How does a binder hold on to a surface that is partly bare backbone and partly grease? Backbone amides and carbonyls need hydrogen-bond partners at the proper spacing, while nonpolar side chains need cover from water. Our site poses both problems, across a strand, a neighboring helix and a leucine-rich loop. It belongs to an F-box domain-containing protein from Mycena sanguinolenta.

The target sequence, which may be one domain of that protein: MSLSNSPIRALLVDPVEEVVRIDAQIAEIELALSQLKEKRALLQAPIDAHKALVSPMRLVPQEILQAIFLSCLPSQHNALIDFNEAPLLLGRVCRHWRSVAYSTPILWSSMHIPPLPERSALPHVLLKQERLVAAWLERSTTCPLSISLFDGFNHATSNPNLGKHLLIL

The starting design, a minibinder of 73 residues: DDDDDADIEIVKLSVPPKRDGDTITIDVTLNLHIRKSDGRSPSALRRYRQIRAFHDEVLEQAAARVDEEEFSV

In silico complex, binder last:
């Protein structure tokens, strides 16, 4: 068993067989390299497209961009804590817009604080709302704030006069 | 003598009850202005908790008044 392997291996370890093995390894590495280059190119294309889309906005003076952001705020009510509306939406566009929006305190000087979730709401939901409001207040720096809150409860009663005192508050 | 320890000004407070049959809905709406800090303002988190606690206190007072009114003669 060992004798058949030793003599044959010693005699067959020749330069031609070794060159063939090396060439096979080179071909395998070249194929892997080609595949990685193709993957890189596919990933790079959307990166380049994104840069082309946002590039003209970098030429806009910051004052003008801030004025555009202000025009995105609701005019009929205080801003909602909603990532689909300004000012939170503005921070989701790109890093440049987020930087300008977060450093423009007037955008954060108006908010509506929603009712708390149910008492049984998960702790991370409560903490998330608290963190969002705190961040909003922090971004407003020393700007005068306009804040609205709305919450309530229901009361079952058969008394037709109940509640008249509360109208005067 | 207490003018310099409050940075929150209430602009409007309304408790607009609505009646729908045998149910009264009591909504508490606060509109607040918070003045510029003079170095004694609490952190943003403490400010939020102050605002929330005040609103909750008004809700509790409203609930207590409803209970008092219902159980009076």
């Amino acid at each position: 068993m060992s004798l058949s392997n030793s003599p044959i291996r010693a005699l067959l370890v020749d330069p031609v067989e070794e060159v063939v093995r090396i060439d096979a390894q080179i071909a395998e590495i070249e194929l892997a390299l080609s595949q990685l280059k193709e993957k890189r190119a596919l990933l790079q294309a959307p990166i380049d497209a994104h840069k082309a889309l946002v590039s003209p906005m970098r030429l806009v003076p910051q004052e003008i961009l801030q004025a555009i952001f202000l025009s995105c705020l609701p005019s009929q009510h205080n801003a909602l804590i909603d990532f689909n509306e300004a000012p939170l939406l503005l921070g989701r566009v790109c890093r440049h817009w987020r930087s300008v929006a977060y450093s423009t305190p007037i955008l954060w000087s108006s908010m509506h604080i929603p009712p708390l979730p149910e008492r049984s709401a998960l702790p991370h939901v409560l903490l998330k709302q608290e963190r969002l409001v705190a961040a909003w207040l922090e971004r407003s720096t020393t700007c005068p704030l306009s804040i609205s809150l709305f919450d309530g409860f229901n009361h079952a009663t058969s008394n037709p006069n109940l509640g008249k005192h509360l109208l005067i508050l | 003598d207490d003018d310099d320890d409050a940075d929150i000004e209430i602009v409007k407070l309304s408790v607009p009850p609505k009646r729908d049959g045998d149910t009264i809905t009591i909504d508490v709406t606060l509109n607040l202005h918070i003045r510029k800090s003079d170095g004694r303002s609490p952190s943003a988190l403490r400010r939020y908790r102050q605002i929330r606690a005040f609103h909750d206190e008004v809700l509790e007072q409203a609930a207590a008044r409803v209970d008092e009114e219902e159980f009076s003669v």

Every structure here is modeled, and every verdict on binding is a prediction drawn from the modeled interface, with nothing measured.

Residues numbered up to 73 in what follows are the binder's, and those above 100 are the target's. The binder's second strand pairs with the target backbone from L145 to H155. Its helix lies across the target's helix and strand, and its first strand meets the target's C-terminal loop. Each step mutates the best design so far.

How does R to K at position 19 stack up against the starting design?

Result: Far behind it in predicted binding. R19, on the first strand, hydrogen-bonds to the backbone of target N159 and P160 and rests against the proline. With lysine, the binder cannot be placed reliably. Since the positive charge survives, the likely loss is arginine's reach and its flat array of hydrogen-bond donors. We keep arginine.

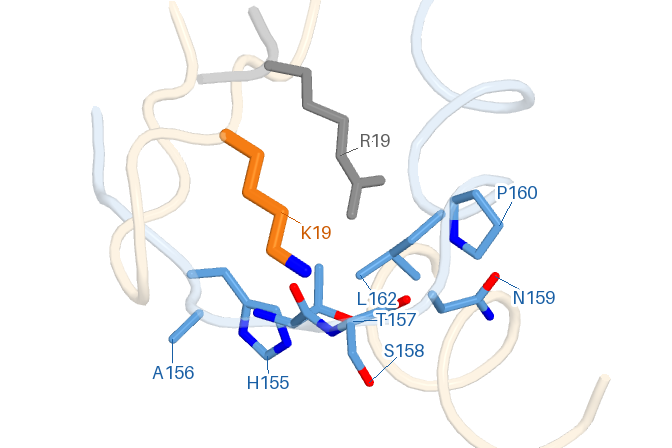
R to K at position 19, overlaid on the earlier pose near target N159, P160 and L162, with the old side chain gray, the new one orange and target residues blue. Only one of the repeated predictions is pictured each time, with dashes for its possible hydrogen bonds; a bond that most other predictions lack is treated as absent in the text.

Should we worry about P to M at position 17 together with I to Y at position 34?

Result: Yes, binding is predicted to worsen, so neither stays. P17 on the first strand touches target L166, whereas methionine finds no lasting partner. On the second strand, Y34 still meets L145 but lacks isoleucine's backbone hydrogen bond to it. The binder also slides, pairing I26 with D151 and V28 with L149, two residues from their original partners. Either mutation could be responsible.

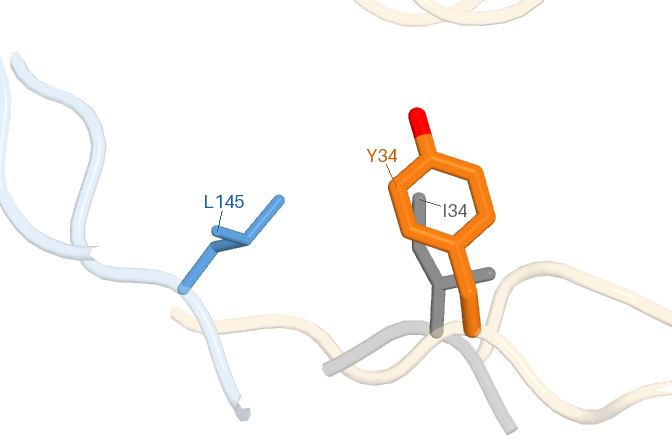
I to Y at position 34 beside target L145, with the old binder overlaid on the new pose.

What happens to binding with T to Y at position 29?

Result: It likely goes up. Threonine, on the second strand, only grazes target L149 and F150, while tyrosine lies against S148 and F150. An aromatic ring reaching across to a phenylalanine plausibly buries more surface, enough to outweigh the lost contact between I26 and L166. This becomes the best design so far.

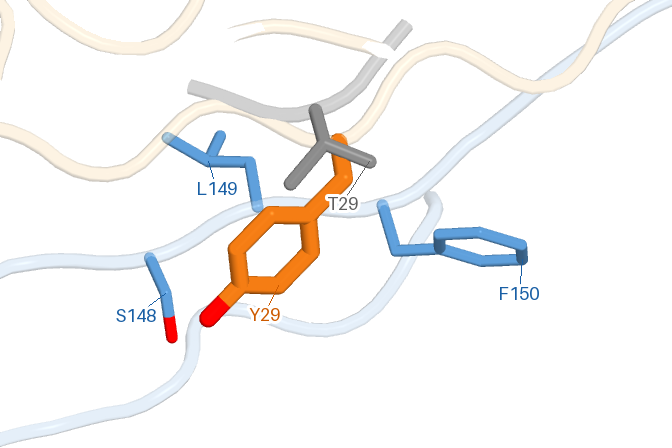
T to Y at position 29, with target S148, L149 and F150.

Would you keep or drop R to M at position 19 with E to Y at position 69?

Result: Drop the pair; predicted binding suffers badly. Methionine's side chain cannot donate hydrogen bonds, and it loses arginine's hold on N159 and P160. On the helix, E69 contacts L162 and bonds to the backbone of G163 and K164; tyrosine trades all that for contact with L166. Losing polar links to the same loop from both positions probably explains the fall, though we cannot divide the blame.

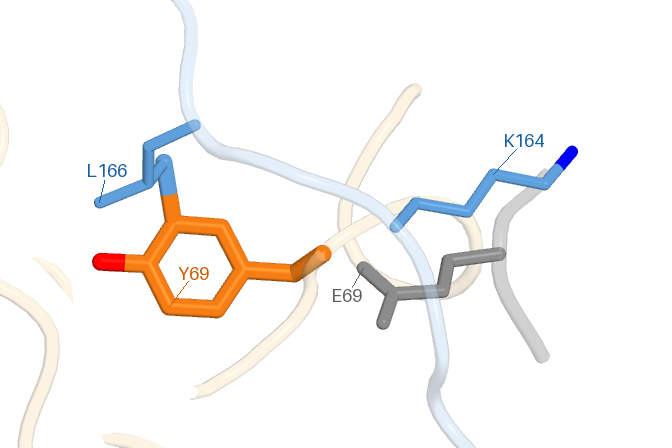
E to Y at position 69 near target K164 and L166, with the old binder overlaid on the new pose.

How does K to R at position 36, combined with H to M at position 55, compare with the best design so far?

Result: It comes out ahead in predicted binding, and both mutations carry forward. K36, in a loop, bonds to the backbone of T141 and touches T142. Arginine keeps these, adds hydrogen bonds to S140 and the C143 backbone, and reaches L145. On the helix, M55 retains histidine's contacts with L149 and D151 but leaves F150. Arginine's donors suit a loop's free carbonyls, and methionine suits a leucine neighbor, so either may contribute.

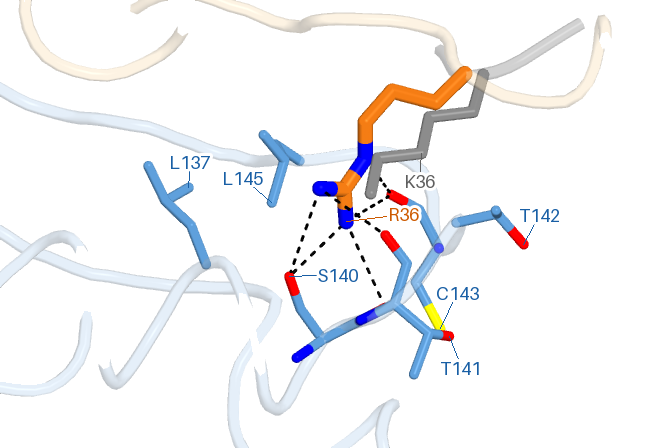
K to R at position 36, with target S140, T141, T142, C143 and L145.

Is Y to W at position 29 any cause for concern?

Result: No, it seems to leave predicted binding alone. Tryptophan stays against F150, as tyrosine does, and also reaches target H112. Perhaps one ring already collects most of the benefit available here. Tyrosine remains.

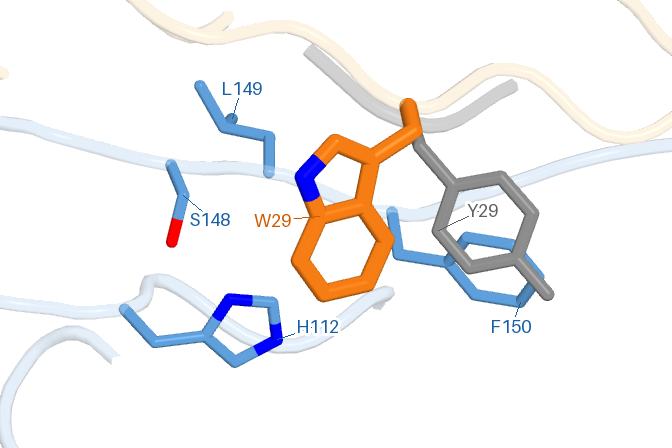
Y to W at position 29, with target H112, S148, L149 and F150.

What does binding do with I to V at both positions 24 and 34?

Result: It likely stays put. These positions lie near opposite ends of the second strand, and the valines preserve the backbone bonds to H155 and L145. V24 lets go of T157 but still touches L162, and V34 still touches L145. Both amino acids are beta-branched and comfortable in strands, which may explain the tolerance. We continue with the isoleucines.

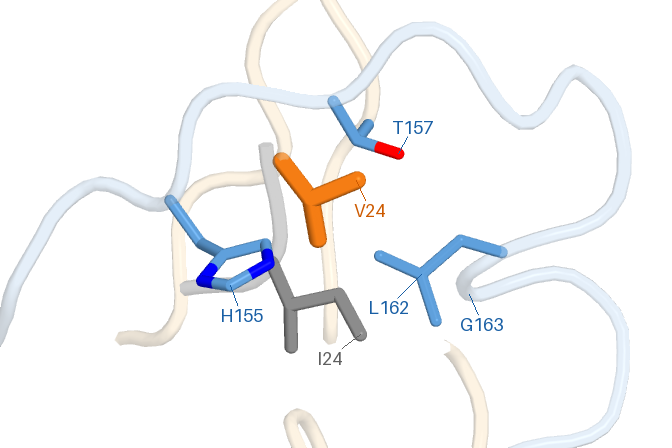
I to V at position 24, with target H155, T157 and L162.

Should D to M at position 27 be kept or dropped?

Result: Either would do; predicted binding hardly shifts. Aspartate, on the second strand, already touches F150, and methionine extends that contact to D151 and G152. Other contacts come and go, and the wider footprint brings no evident advantage. Aspartate stays.

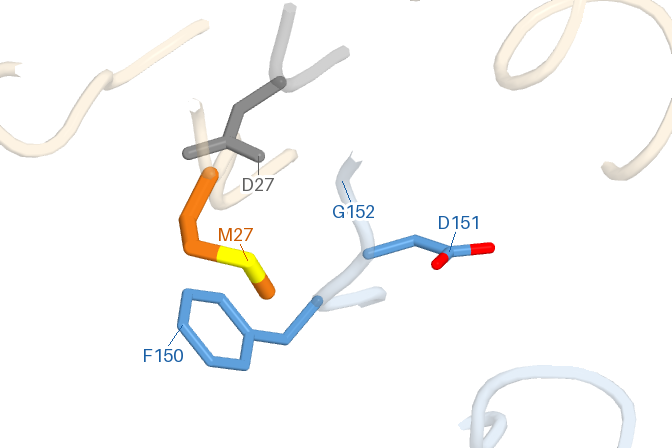
D to M at position 27, with target F150, D151 and G152.

Where does A to I at position 44, with V to T at position 73, stand against the best design so far?

Result: Roughly level in predicted binding. On the helix, isoleucine exchanges alanine's contacts with A134 and E138 for contact with L137. At the binder's tail, valine merely brushes N161, while threonine hydrogen-bonds to N159. Meanwhile R19 loses its bond to the L162 backbone and R36 its bond to the S140 backbone, so gains and losses may cancel. Neither mutation is adopted.

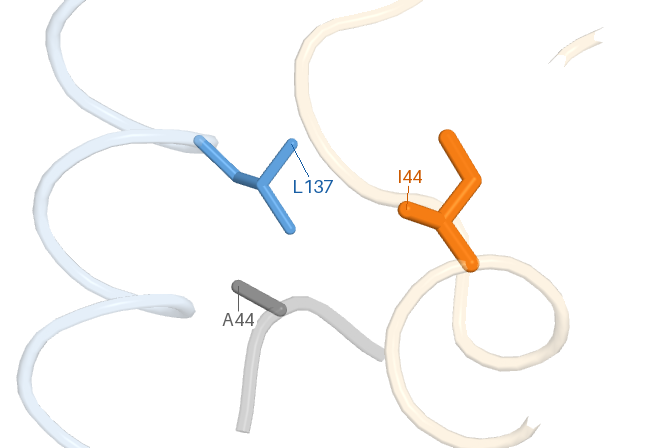
A to I at position 44 beside target L137, with the old binder overlaid on the new pose.

Need we worry about R to H at position 19 alongside I to K at position 34?

Result: Yes, binding is predicted to worsen sharply, and we discard both. Beforehand, R19 bonds to the backbone of N159 and L162, and I34 pairs with and leans on L145. The variant has no trustworthy pose from which to read contacts. Histidine may be too short to replace arginine, and lysine would put a charge beside a leucine, but this step cannot separate the two.

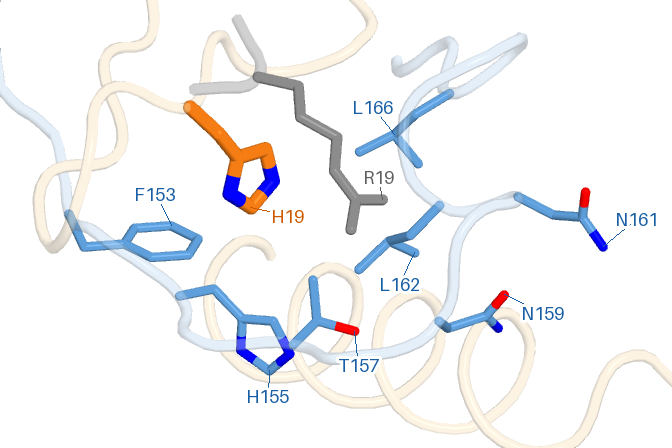
R to H at position 19, overlaid on the earlier pose near target T157, N159 and L162.

What becomes of binding with L to Q at position 13 and S to P at position 41?

Result: It is expected to hold steady. L13 on the first strand rests on target L169, which glutamine scarcely reaches, suggesting that this contact is dispensable. Position 41, in a loop, has no consistent target partner as either serine or proline. We leave both positions as they are.

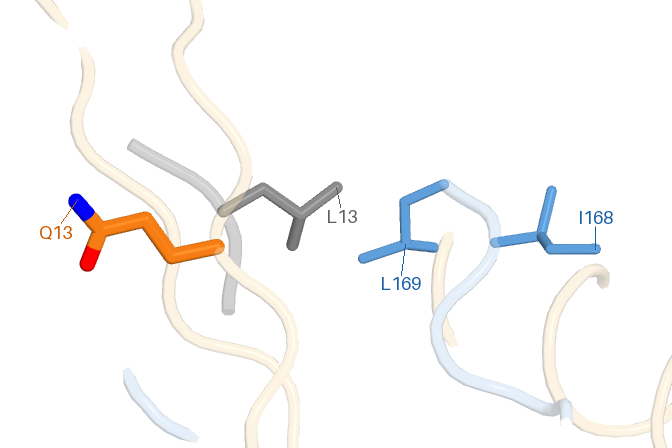
L to Q at position 13, with target I168 and L169.

Would you take or leave P to Y at position 17 plus D to N at position 22?

Result: Leave them; predicted binding falls steeply. P17 sits against L166, and D22, in the loop between the binder's strands, pairs its backbone with T157. After the mutations, no dependable arrangement of the complex emerges. Proline restricts the backbone and may help position nearby R19, though an effect of asparagine cannot be excluded.

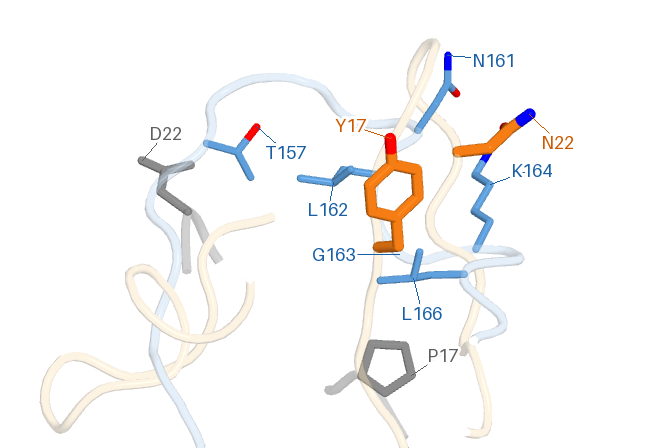
P to Y at position 17 and D to N at position 22, overlaid on the earlier pose near target T157, G163 and L166.

How do I to V at position 24 and E to A at position 69 together measure up to the best design so far?

Result: About even in predicted binding. V24 again keeps H155 and L162 while losing T157. E69 at this stage simply leans on L162, and alanine only skims the loop. The glutamate therefore appears to matter little in this design. Neither mutation carries forward.

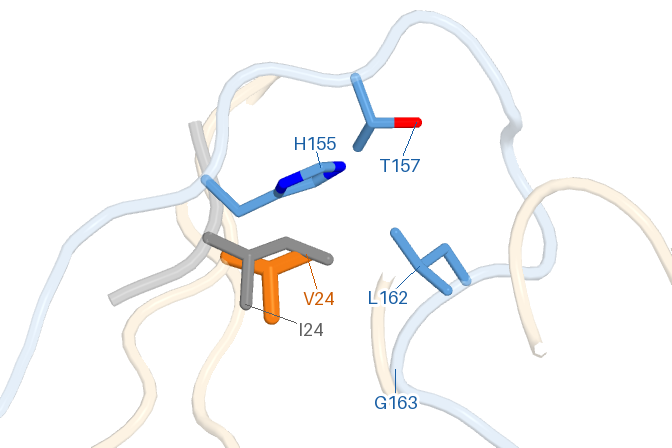
I to V at position 24, among target H155, T157, L162 and G163.

Should P to R at position 16, with A to G at position 44, worry us?

Result: No, the pair is predicted to enhance binding, and both join the best design so far. P16 on the first strand has no stable target contact, whereas arginine lies against L166, possibly using its long hydrocarbon stem. Glycine gives up alanine's packing against A134 and E138, and its backbone hydrogen-bonds to E138, perhaps because it can approach more closely. Neither mutation is tested alone, so the credit remains open.

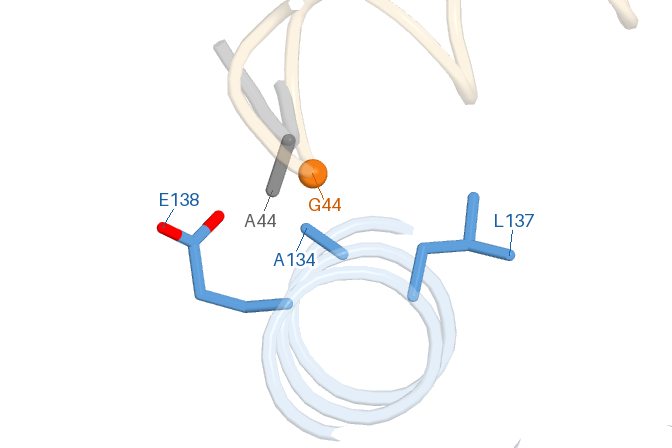
A to G at position 44, with target A134, L137 and E138.

What happens to binding with P to L at position 17 and I to V at position 24?

Result: It likely goes down a long way, so we keep neither. Leucine loses proline's contacts with G163 and L166. The strand pairing slips by two residues: position 24 bonds to F153 in place of H155, and I26, V28 and L30 move along with it. L13 and V15 also lose contact with the target's tail. Because valine at 24 is tolerated in two earlier steps, suspicion falls on replacing the proline.

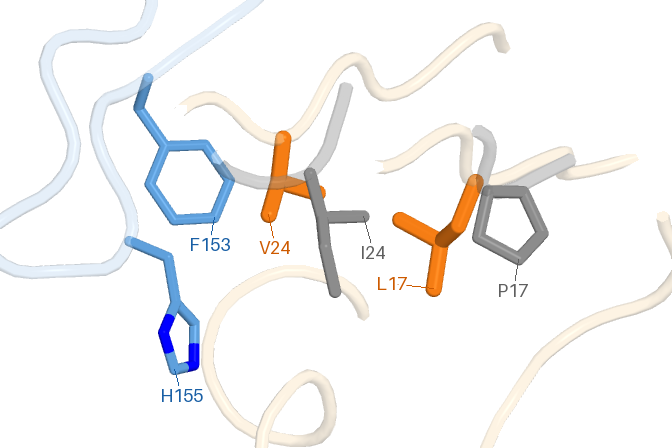
I to V at position 24 and P to L at position 17, with target F153 and H155 and the old binder overlaid on the new pose.

Would you keep or drop D to S at position 22 with I to V at position 34?

Result: Either way, predicted binding is about the same. Serine preserves the backbone bond to T157, and valine preserves both the pairing and the packing with L145. A bond made by the main chain can evidently survive some changes of side chain. We retain aspartate and isoleucine.

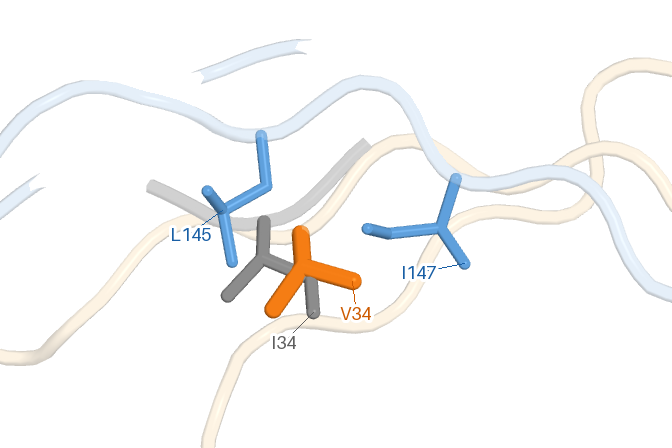
I to V at position 34, with target L145 and I147.

The best design overall carries T to Y at position 29, K to R at position 36, H to M at position 55, P to R at position 16 and A to G at position 44. It is predicted to bind far better than the start, and its interface is modeled with confidence.

Its sequence: DDDDDADIEIVKLSVRPKRDGDTITIDVYLNLHIRRSDGRSPSGLRRYRQIRAFMDEVLEQAAARVDEEEFSV

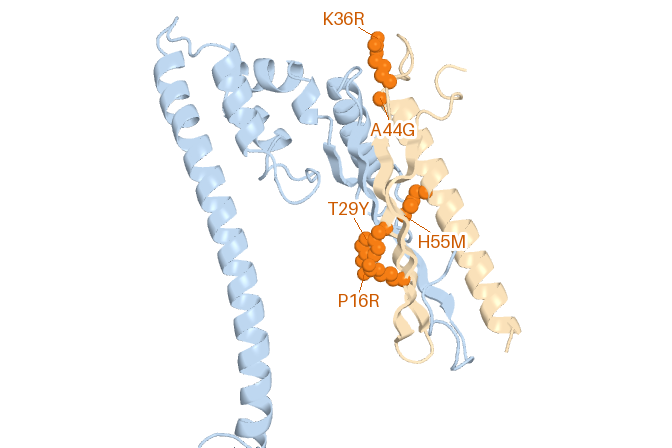
The whole final complex, with the target pale blue, the binder pale orange and the side chains that differ from the start as orange spheres.

What, then, does this target want? The predictions favor a strand held in register, with binder positions 22 to 34 pairing alternately with the target backbone from T157 to L145. Isoleucine or valine serves at 24 and 34, and an aromatic ring at 29 suits F150. Alongside, the helix covers nonpolar surface, with Y48 on I113 and V133 and with L59 and V66 on F153, while R49 forms a salt bridge to E130. No step tests those helix positions.

At the target's C-terminal loop, the predictions favor arginine at 19 to bond to the backbone and, less directly, proline at 17. They also favor arginine at 36 with methionine at 55, and arginine at 16 with glycine at 44, though only as pairs, and the added hydrogen bonds of R36 do not persist in the final model.

They argue against replacing R19, even with lysine, and against replacing P17, since every variant lacking it slips register or has no reliable pose. Tyrosine and lysine at 34 are suspect too, although each appears only beside another doubtful mutation. Finally, the extra bulk of tryptophan at 29 or methionine at 27 touches more of the target without improving predicted binding.